Designing a minibinder for a bacterial GST N-terminal domain-containing protein

A phenylalanine sits in a loop at one side of the binding site on our target, a bacterial GST N-terminal domain-containing protein. Nearby lie a helix bearing a glutamate and an arginine, and a short strand. All structures here are computed, and the effect of each mutation is inferred from them rather than measured.

The target: MKLTVGTDSTWSLRVWICSQLAQIAVDVNVIDLTDSDYKSEILKHSETGLVPCLNEGTFVIHDSLAIMEYFNECSAGAIFPSSSAERALARSLCSELHAGFISLRIQCPFSLEQVPALLEFNKDIENELRRITKIFGSAHLPFMFDSAGAVDAFYAILAFRLKAYGINLQGKAGMYQESLLNWSTLKQAIKLAHHWKTHK

The starting binder, 76 residues long: RFITEKDVKRVLKEHGMKLLKLKSIETIYDKDGNTYFKVIARVRMKDNGEMRNIMAMFVFKAIDGGFELLFVIRLS

This is the structural model for those sequences.
Amino acid sequence: MKLTVGTDSTWSLRVWICSQLAQIAVDVNVIDLTDSDYKSEILKHSETGLVPCLNEGTFVIHDSLAIMEYFNECSAGAIFPSSSAERALARSLCSELHAGFISLRIQCPFSLEQVPALLEFNKDIENELRRITKIFGSAHLPFMFDSAGAVDAFYAILAFRLKAYGINLQGKAGMYQESLLNWSTLKQAIKLAHHWKTHK
Amino acid sequence: RFITEKDVKRVLKEHGMKLLKLKSIETIYDKDGNTYFKVIARVRMKDNGEMRNIMAMFVFKAIDGGFELLFVIRLS
Repeated sequence: MKLTVGTDSTWSLRVWICSQLAQIAVDVNVIDLTDSDYKSEILKHSETGLVPCLNEGTFVIHDSLAIMEYFNECSAGAIFPSSSAERALARSLCSELHAGFISLRIQCPFSLEQVPALLEFNKDIENELRRITKIFGSAHLPFMFDSAGAVDAFYAILAFRLKAYGINLQGKAGMYQESLLNWSTLKQAIKLAHHWKTHK
Repeated sequence: RFITEKDVKRVLKEHGMKLLKLKSIETIYDKDGNTYFKVIARVRMKDNGEMRNIMAMFVFKAIDGGFELLFVIRLS
């Protein structure tokens, strides 16, 4: 399988983490999203011109949610919880993250480095942070459900973003944030993201 | 009820933080009738493993019998 990724692409990192949880070997193809021709390079691998995309022999899967589900199928359900109710909740949480938190994502763009603490926050970001606090506060700990899964892959990148911008959740939500930040798989993903920026 | 400086000091202490100077309190209401307090204060707290004096924003939720600290945003 060949996974085409972009530099600083959080969705690429989330899918890579899912591959590790599914124990699926992927060949990573890195595209520097700062290059002026990056879109034409992506289009060689995907009709959407978006990353991530997965080449599975003669077919291509685009969108992080679709690739996540494909890895789950290839691993006999390894990256979702065992109960159908928890799998439904896990998919709801992944979909909510995929479609939401737009104000936070725009105003706090992903950074591998600590961002200086001169950020201005508006009520939309504050509303999103209250929702994130509620989500994180529902975790079973150290992960969202019984074991590390796709939900944790998706929300770990968010936990890292919050930390980079000096946003520290408290209580049980803070415990989940810290569990994700100390998670060896997230640390590996962040190290890989640094490597992608320096070794295209 | 509204959060006071005494309430802020007490809750921050429970979270391992020392209130040094309260700068402002703003009350916020959501569509479901929940009350929140946005507090800007200088505090002594653990930051990257070291105790530091920082300016931060603290968001509290009003709950039965008190206040719950939801998140802290470093401002300095």

The binder's fourth strand pairs with the target through backbone hydrogen bonds to Gly166, Asn168 and Gln170. Each design mutates the best binder so far, called the template, and is compared with it.

Q: The binder's Ile73, in the fourth strand, rests against the target's Phe121 and Ile167, while Leu75, in the following loop, grazes the target's Ala117 and Leu118. Say we introduce Ile73Arg/Leu75Ser. Is the prediction a gain, a loss or no real change in binding?

A: A large predicted loss, so the template stays. The binder can no longer be placed reliably on the target. Putting a charge between hydrophobic side chains is a likely cause, though the serine may contribute.

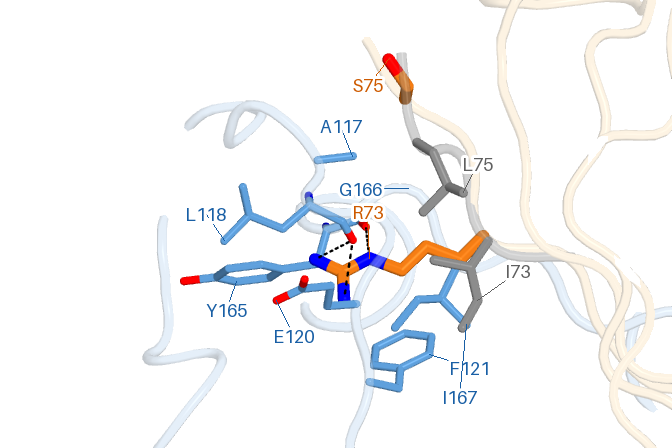
Ile73Arg/Leu75Ser near the target's Ala117, Leu118, Phe121 and Ile167, with old side chains in gray, new ones in orange and target residues in blue. Here and below, any dashes link polar atoms that lie close in one sampled model; only those that persist from model to model count as bonds in the text.

Q: The binder's Arg74 makes a backbone hydrogen bond with the target's Gly166, and Leu75 brushes the target's Ala117 and Leu118. In which direction is Arg74Ala/Leu75Val predicted to shift affinity?

A: Downward; predicted affinity drops, and the template stands. Ala74 keeps the backbone bond, while Val75 reaches only Ala117. Both side chains are shorter and may cover less of the target, but their effects cannot be separated.

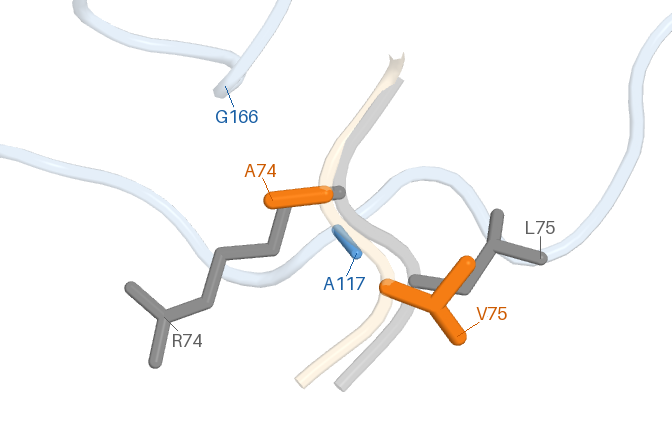
Arg74Ala/Leu75Val with the target's Ala117 and Gly166.

Q: Asp32 lies in a binder loop and has no lasting contact with the target. Is Asp32Glu expected to increase affinity?

A: No; little change is expected, and Asp32 stays. Glutamate finds no stable partner either. The same charge on a slightly longer side chain probably matters little here.

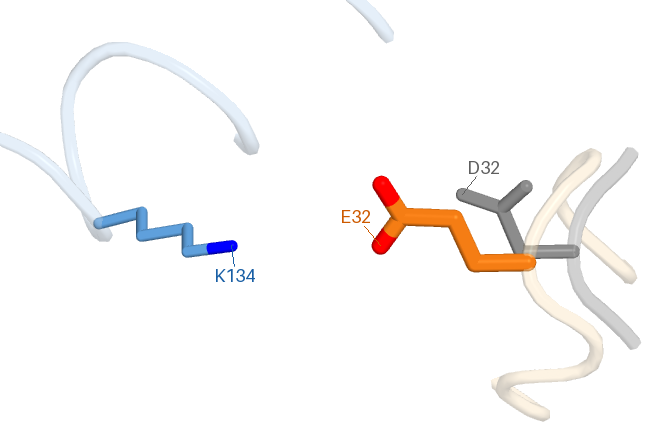
Asp32Glu with the target's Lys134.

Q: The binder's Leu75 lightly touches the target's Ala117 and Leu118. Suppose we make Leu75Phe alone. Gain, loss or no real change in predicted binding?

A: A predicted loss, so leucine stays. Phe75 skims the same residues, and the contacts do not explain the drop. A rigid ring may fit this edge less comfortably.

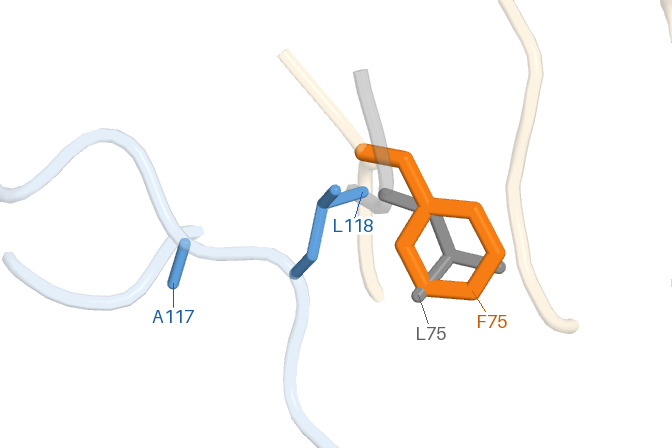
Leu75Phe with the target's Ala117 and Leu118.

Q: Met17, in a binder loop, has no regular target partner, and Leu69, in the fourth strand, lies against the target's Gln170. Predict which way Met17Leu/Leu69Val shifts affinity.

A: Downward; affinity is predicted to fall, and neither mutation is kept. Leu17 remains out of contact and Val69 still meets Gln170. The contacts reveal no cause, and either mutation could be responsible.

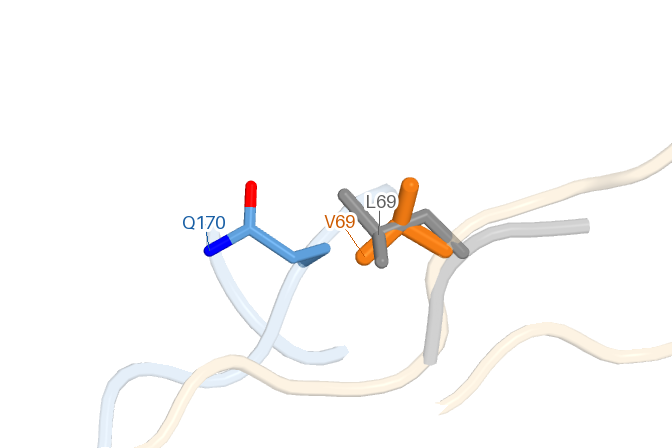
Leu69Val with the target's Gln170.

Q: The binder's Lys38, in the second strand, leans on the target's Glu126 and forms a salt bridge with it. Is Lys38Met expected to raise affinity?

A: No; a decrease is expected, so lysine stays. Met38 touches the target's Phe121 and Glu126, and the binder's Ile28 now meets Glu126 too, but the salt bridge is gone. Nonpolar contact seems a poor replacement for an opposite charge beside this glutamate.

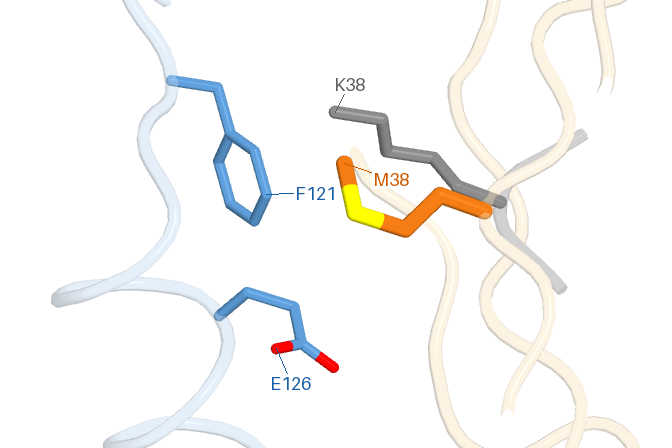
Lys38Met with the target's Phe121 and Glu126.

Q: The binder's Phe71, in the fourth strand, nestles against the target's Leu129, Arg130 and Leu169, and Ile73 against the target's Phe121 and Ile167. Say we engineer in Phe71His/Ile73Trp. Would you predict a gain, a loss or no real change?

A: A large loss in predicted binding, and the template is unchanged. No dependable bound arrangement emerges. Histidine brings polar atoms to a hydrophobic patch, and tryptophan may crowd its neighbours; either or both could be the cause.

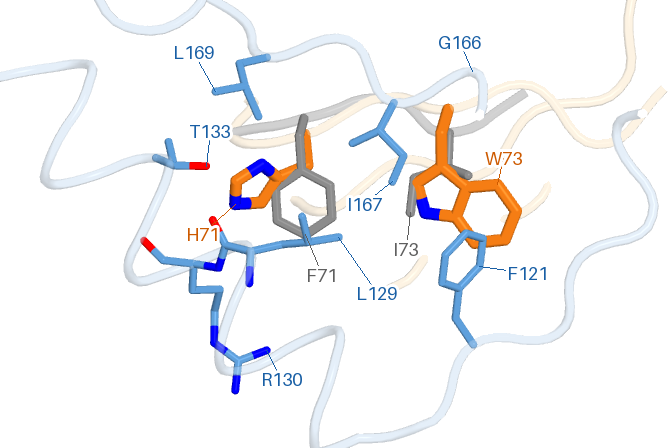
Phe71His/Ile73Trp laid onto the template's pose, with the target's Phe121, Leu129, Arg130, Ile167 and Leu169.

Q: The binder's Val72 shares a backbone hydrogen bond with the target's Asn168 and touches the target's Gln170. Which way is Val72Arg predicted to move affinity?

A: Neither direction; predicted affinity is about the same, and valine stays. Arg72 keeps the backbone bond and lies along Asn168 instead of Gln170. Side chains alternate sides along a strand, so this one points away from those at 71 and 73, probably leaving room for a charge.

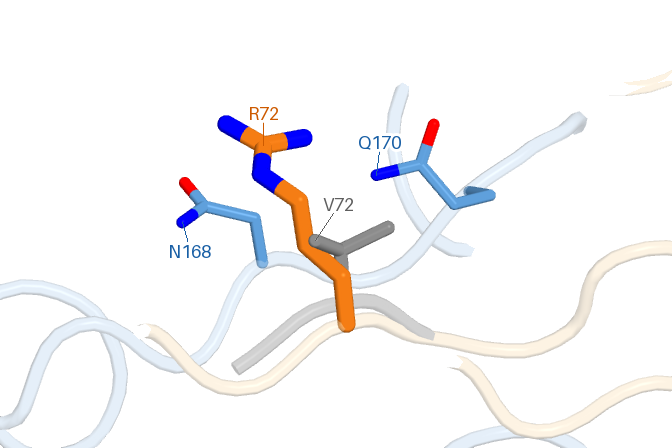
Val72Arg with the target's Asn168 and Gln170.

Q: Phe58 and Ala62 are in the binder's third strand, and neither makes sustained contact with the target. Is Phe58Asn/Ala62Leu expected to increase affinity?

A: Yes, a large increase is expected, and this design becomes the template. Neither new residue engages the target, but the binder's Asn48 gains a hydrogen bond to the target's Gln114. The effect may be indirect, through the binder's fold or seating, and cannot be assigned to one mutation.

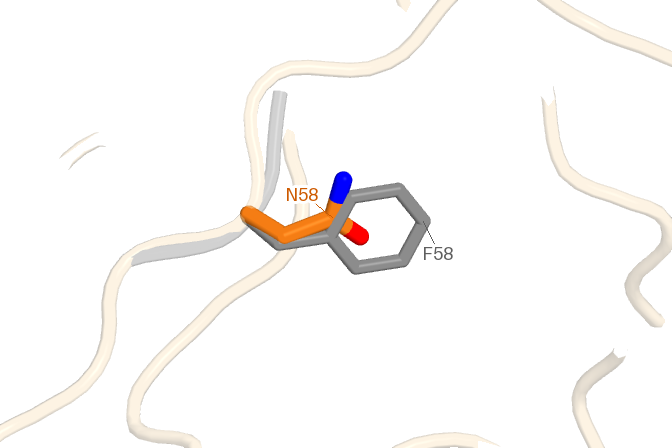
Phe58Asn, with no target residue close enough to be drawn.

Q: The binder's Leu70, in the fourth strand, touches the target's Thr133 and makes a backbone hydrogen bond with the target's Gln170. Ile73 still meets the target's Phe121 and Ile167. With Leu70Met/Ile73Asn, is predicted binding a gain, a loss or much the same?

A: A large predicted loss, so the template holds. The binder's position on the target becomes uncertain. A small, polar asparagine seems ill suited to the hydrophobic surroundings of position 73, although Met70 may share the responsibility.

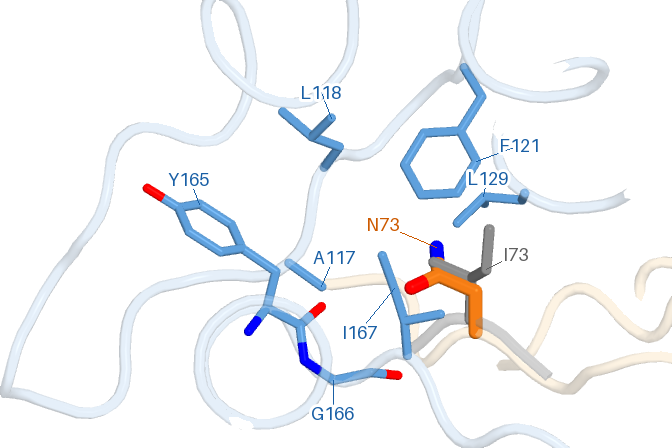
Ile73Asn with the target's Phe121, Leu129 and Ile167.

Q: Met51, in the binder's third strand, has no persistent contact with the target. Predict the direction in which Met51Leu shifts affinity.

A: Neither direction; predicted affinity hardly moves, and methionine stays. Leu51 also remains off the interface, where exchanging similar hydrophobic residues probably has little effect.

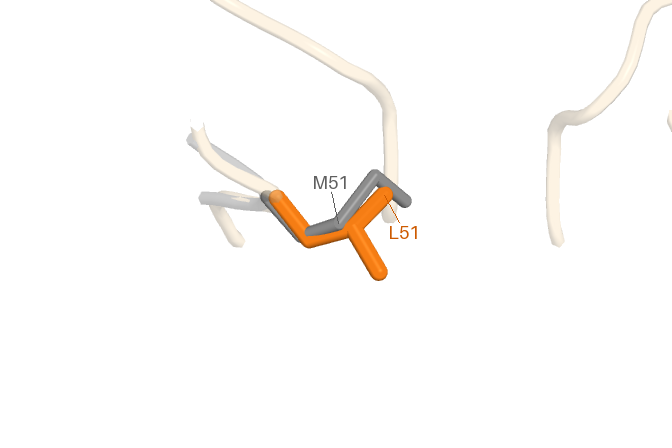
Met51Leu, with no target residue near enough to be shown.

Q: Val59, also in the binder's third strand, has no consistent target partner. Is Val59Gln expected to strengthen binding?

A: Yes, an increase is expected, and this design is the new template. Gln59 hydrogen-bonds to the target's Glu126 and Arg130, and the binder's Met57 gains contact with Glu126. Glutamine reaches farther than valine, and its amide both donates and accepts hydrogen bonds, which likely suits these oppositely charged helix residues.

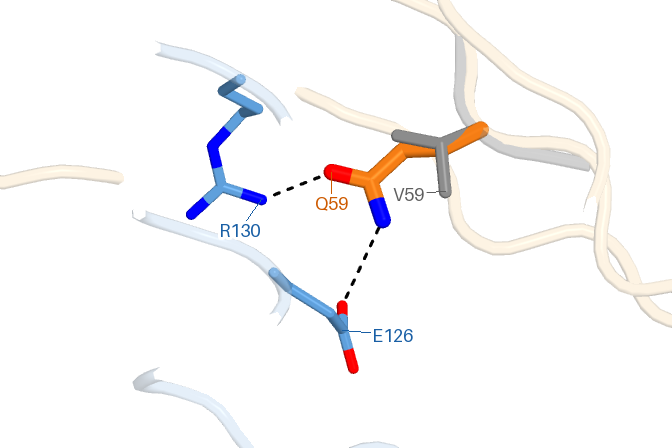
Val59Gln with the target's Glu126 and Arg130.

Q: His15, in the binder's first helix, touches and hydrogen-bonds to the target's Gln170. Asp47, in the second strand, just reaches the target's Gln114. Say we make His15Tyr/Asp47Tyr. Is the forecast a gain, a loss or no real change?

A: No real change in predicted binding, so neither is kept. Tyr15 touches Gln170 without the hydrogen bond, and Tyr47 grazes the target's Gln114, Gly166 and Asn168. The binder's Asn48 loses its bond to Gln114, Met45 its contact with Asn168, and Arg74 its packing against Gly166. Either these peripheral contacts count for little or the larger rings compensate.

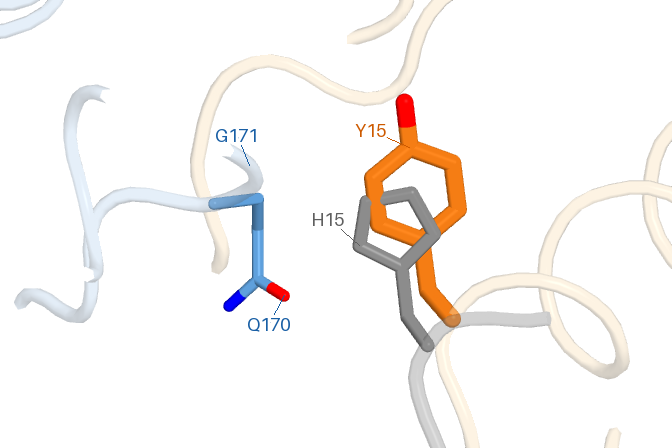
His15Tyr with the target's Gln170 and Gly171.

Q: In the current template, Leu75 brushes the target's Ala117, Leu118 and Phe121. In which direction is Leu75Met predicted to shift affinity?

A: Neither; affinity is expected to stay about level, and leucine remains. Met75 grazes only Ala117. A flexible side chain of roughly leucine's size may settle here more easily than phenylalanine did.

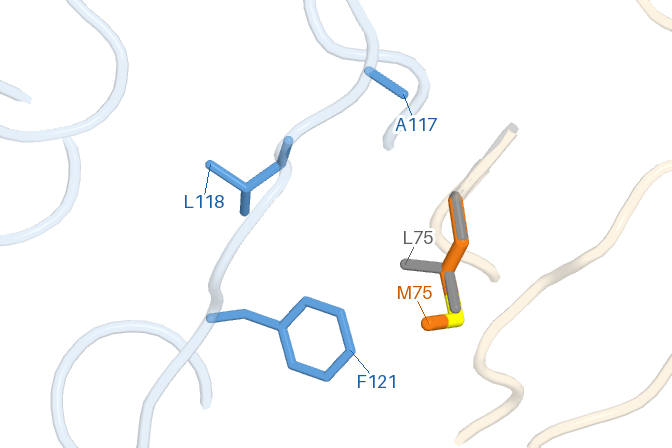
Leu75Met with the target's Ala117, Leu118 and Phe121.

Q: The binder's Leu69 rests on the target's Gln170, and Ile73 on the target's Phe121 and Ile167. Is Leu69Asn/Ile73Tyr expected to increase affinity?

A: No; a decrease is expected, and the template stays. Both positions keep their partners, and Tyr73 adds hydrogen bonds to the target's Glu126 and the backbone of Phe121. The binder's Lys38 gains a salt bridge to the target's Glu120, and Val72 shifts its packing from Gln170 to Asn168, while Met45 and Met57 lose touch with Asn168 and Glu126, respectively. The bulkier ring may unsettle the fit despite its new bonds, or losing Leu69 may be the cost.

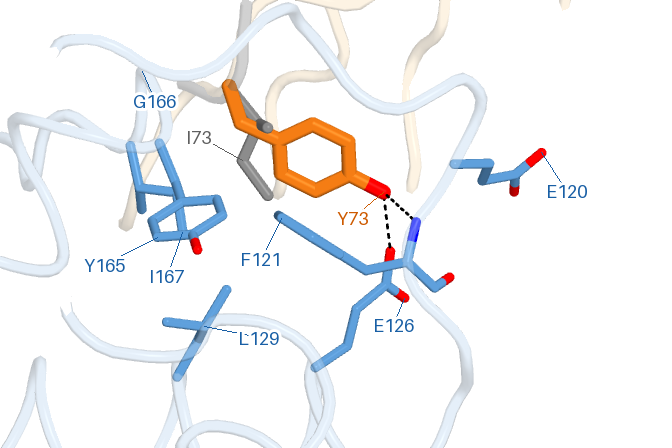
Ile73Tyr with the target's Glu120, Phe121, Glu126 and Ile167.

Q: The binder's Phe71 sits against the target's Leu129, Arg130 and Leu169. Suppose we introduce Phe71Leu. Gain, loss or no real change in predicted binding?

A: A large predicted loss, so phenylalanine stays. Leu71 keeps Leu129 and Leu169 but no longer reaches Arg130. The binder's Gln59 also loses its bond to Glu126, and Met45 its contact with Asn168. This spot appears to need a broad, nonpolar ring, which also fits the result with histidine.

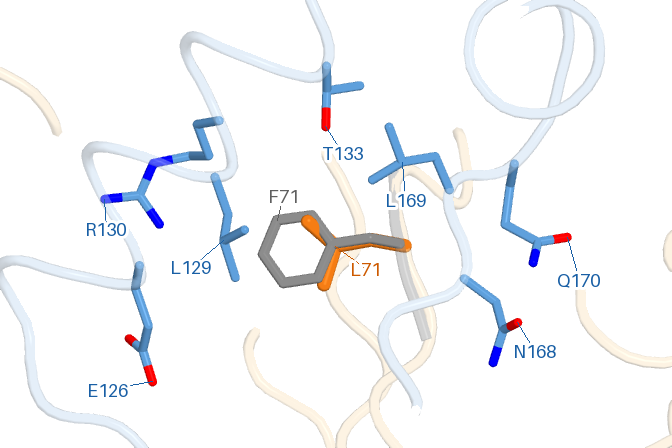
Phe71Leu with the target's Glu126, Leu129, Arg130 and Leu169.

The best design overall carries Phe58Asn/Val59Gln/Ala62Leu. It has a confidently modelled interface and is predicted to bind far better than the starting binder.

Its sequence: RFITEKDVKRVLKEHGMKLLKLKSIETIYDKDGNTYFKVIARVRMKDNGEMRNIMAMNQFKLIDGGFELLFVIRLS

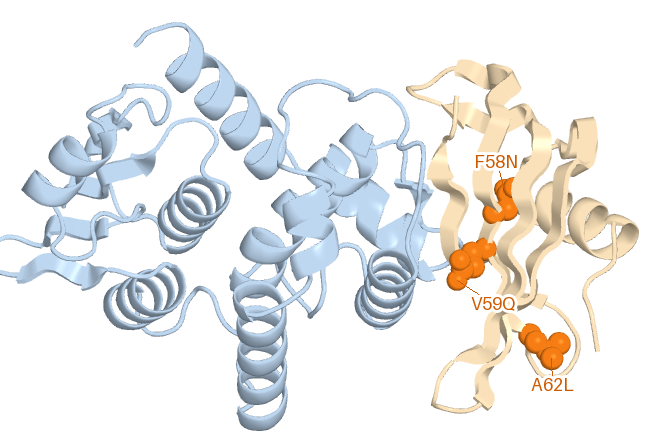
The whole final complex, with the target in pale blue, the binder in pale orange and side chains that differ from the start as orange spheres.

The predictions favor a binder strand that pairs with the target's Gly166, Asn168 and Gln170 and presents hydrophobic side chains to the surface alongside. Binder position 71 wants phenylalanine against the target's Leu129, Arg130 and Leu169. Position 73 is best left as isoleucine against the target's Phe121 and Ile167: every design with a charged, polar or aromatic residue there fared worse, though each carried a second mutation. The same caveat applies to keeping leucine at 69 and 70.

The charged face of the target's helix favors polar partners, with binder Lys38 for Glu126 and Gln59 for both Glu126 and Arg130. Keep Asn58 and Leu62 together, although their predicted benefit seems indirect. Binder position 72 tolerates valine or arginine, and 75 leucine or methionine. Avoid shrinking Phe71, removing the charge at 38 or placing phenylalanine at 75, and do not assume that added contacts mean stronger predicted binding.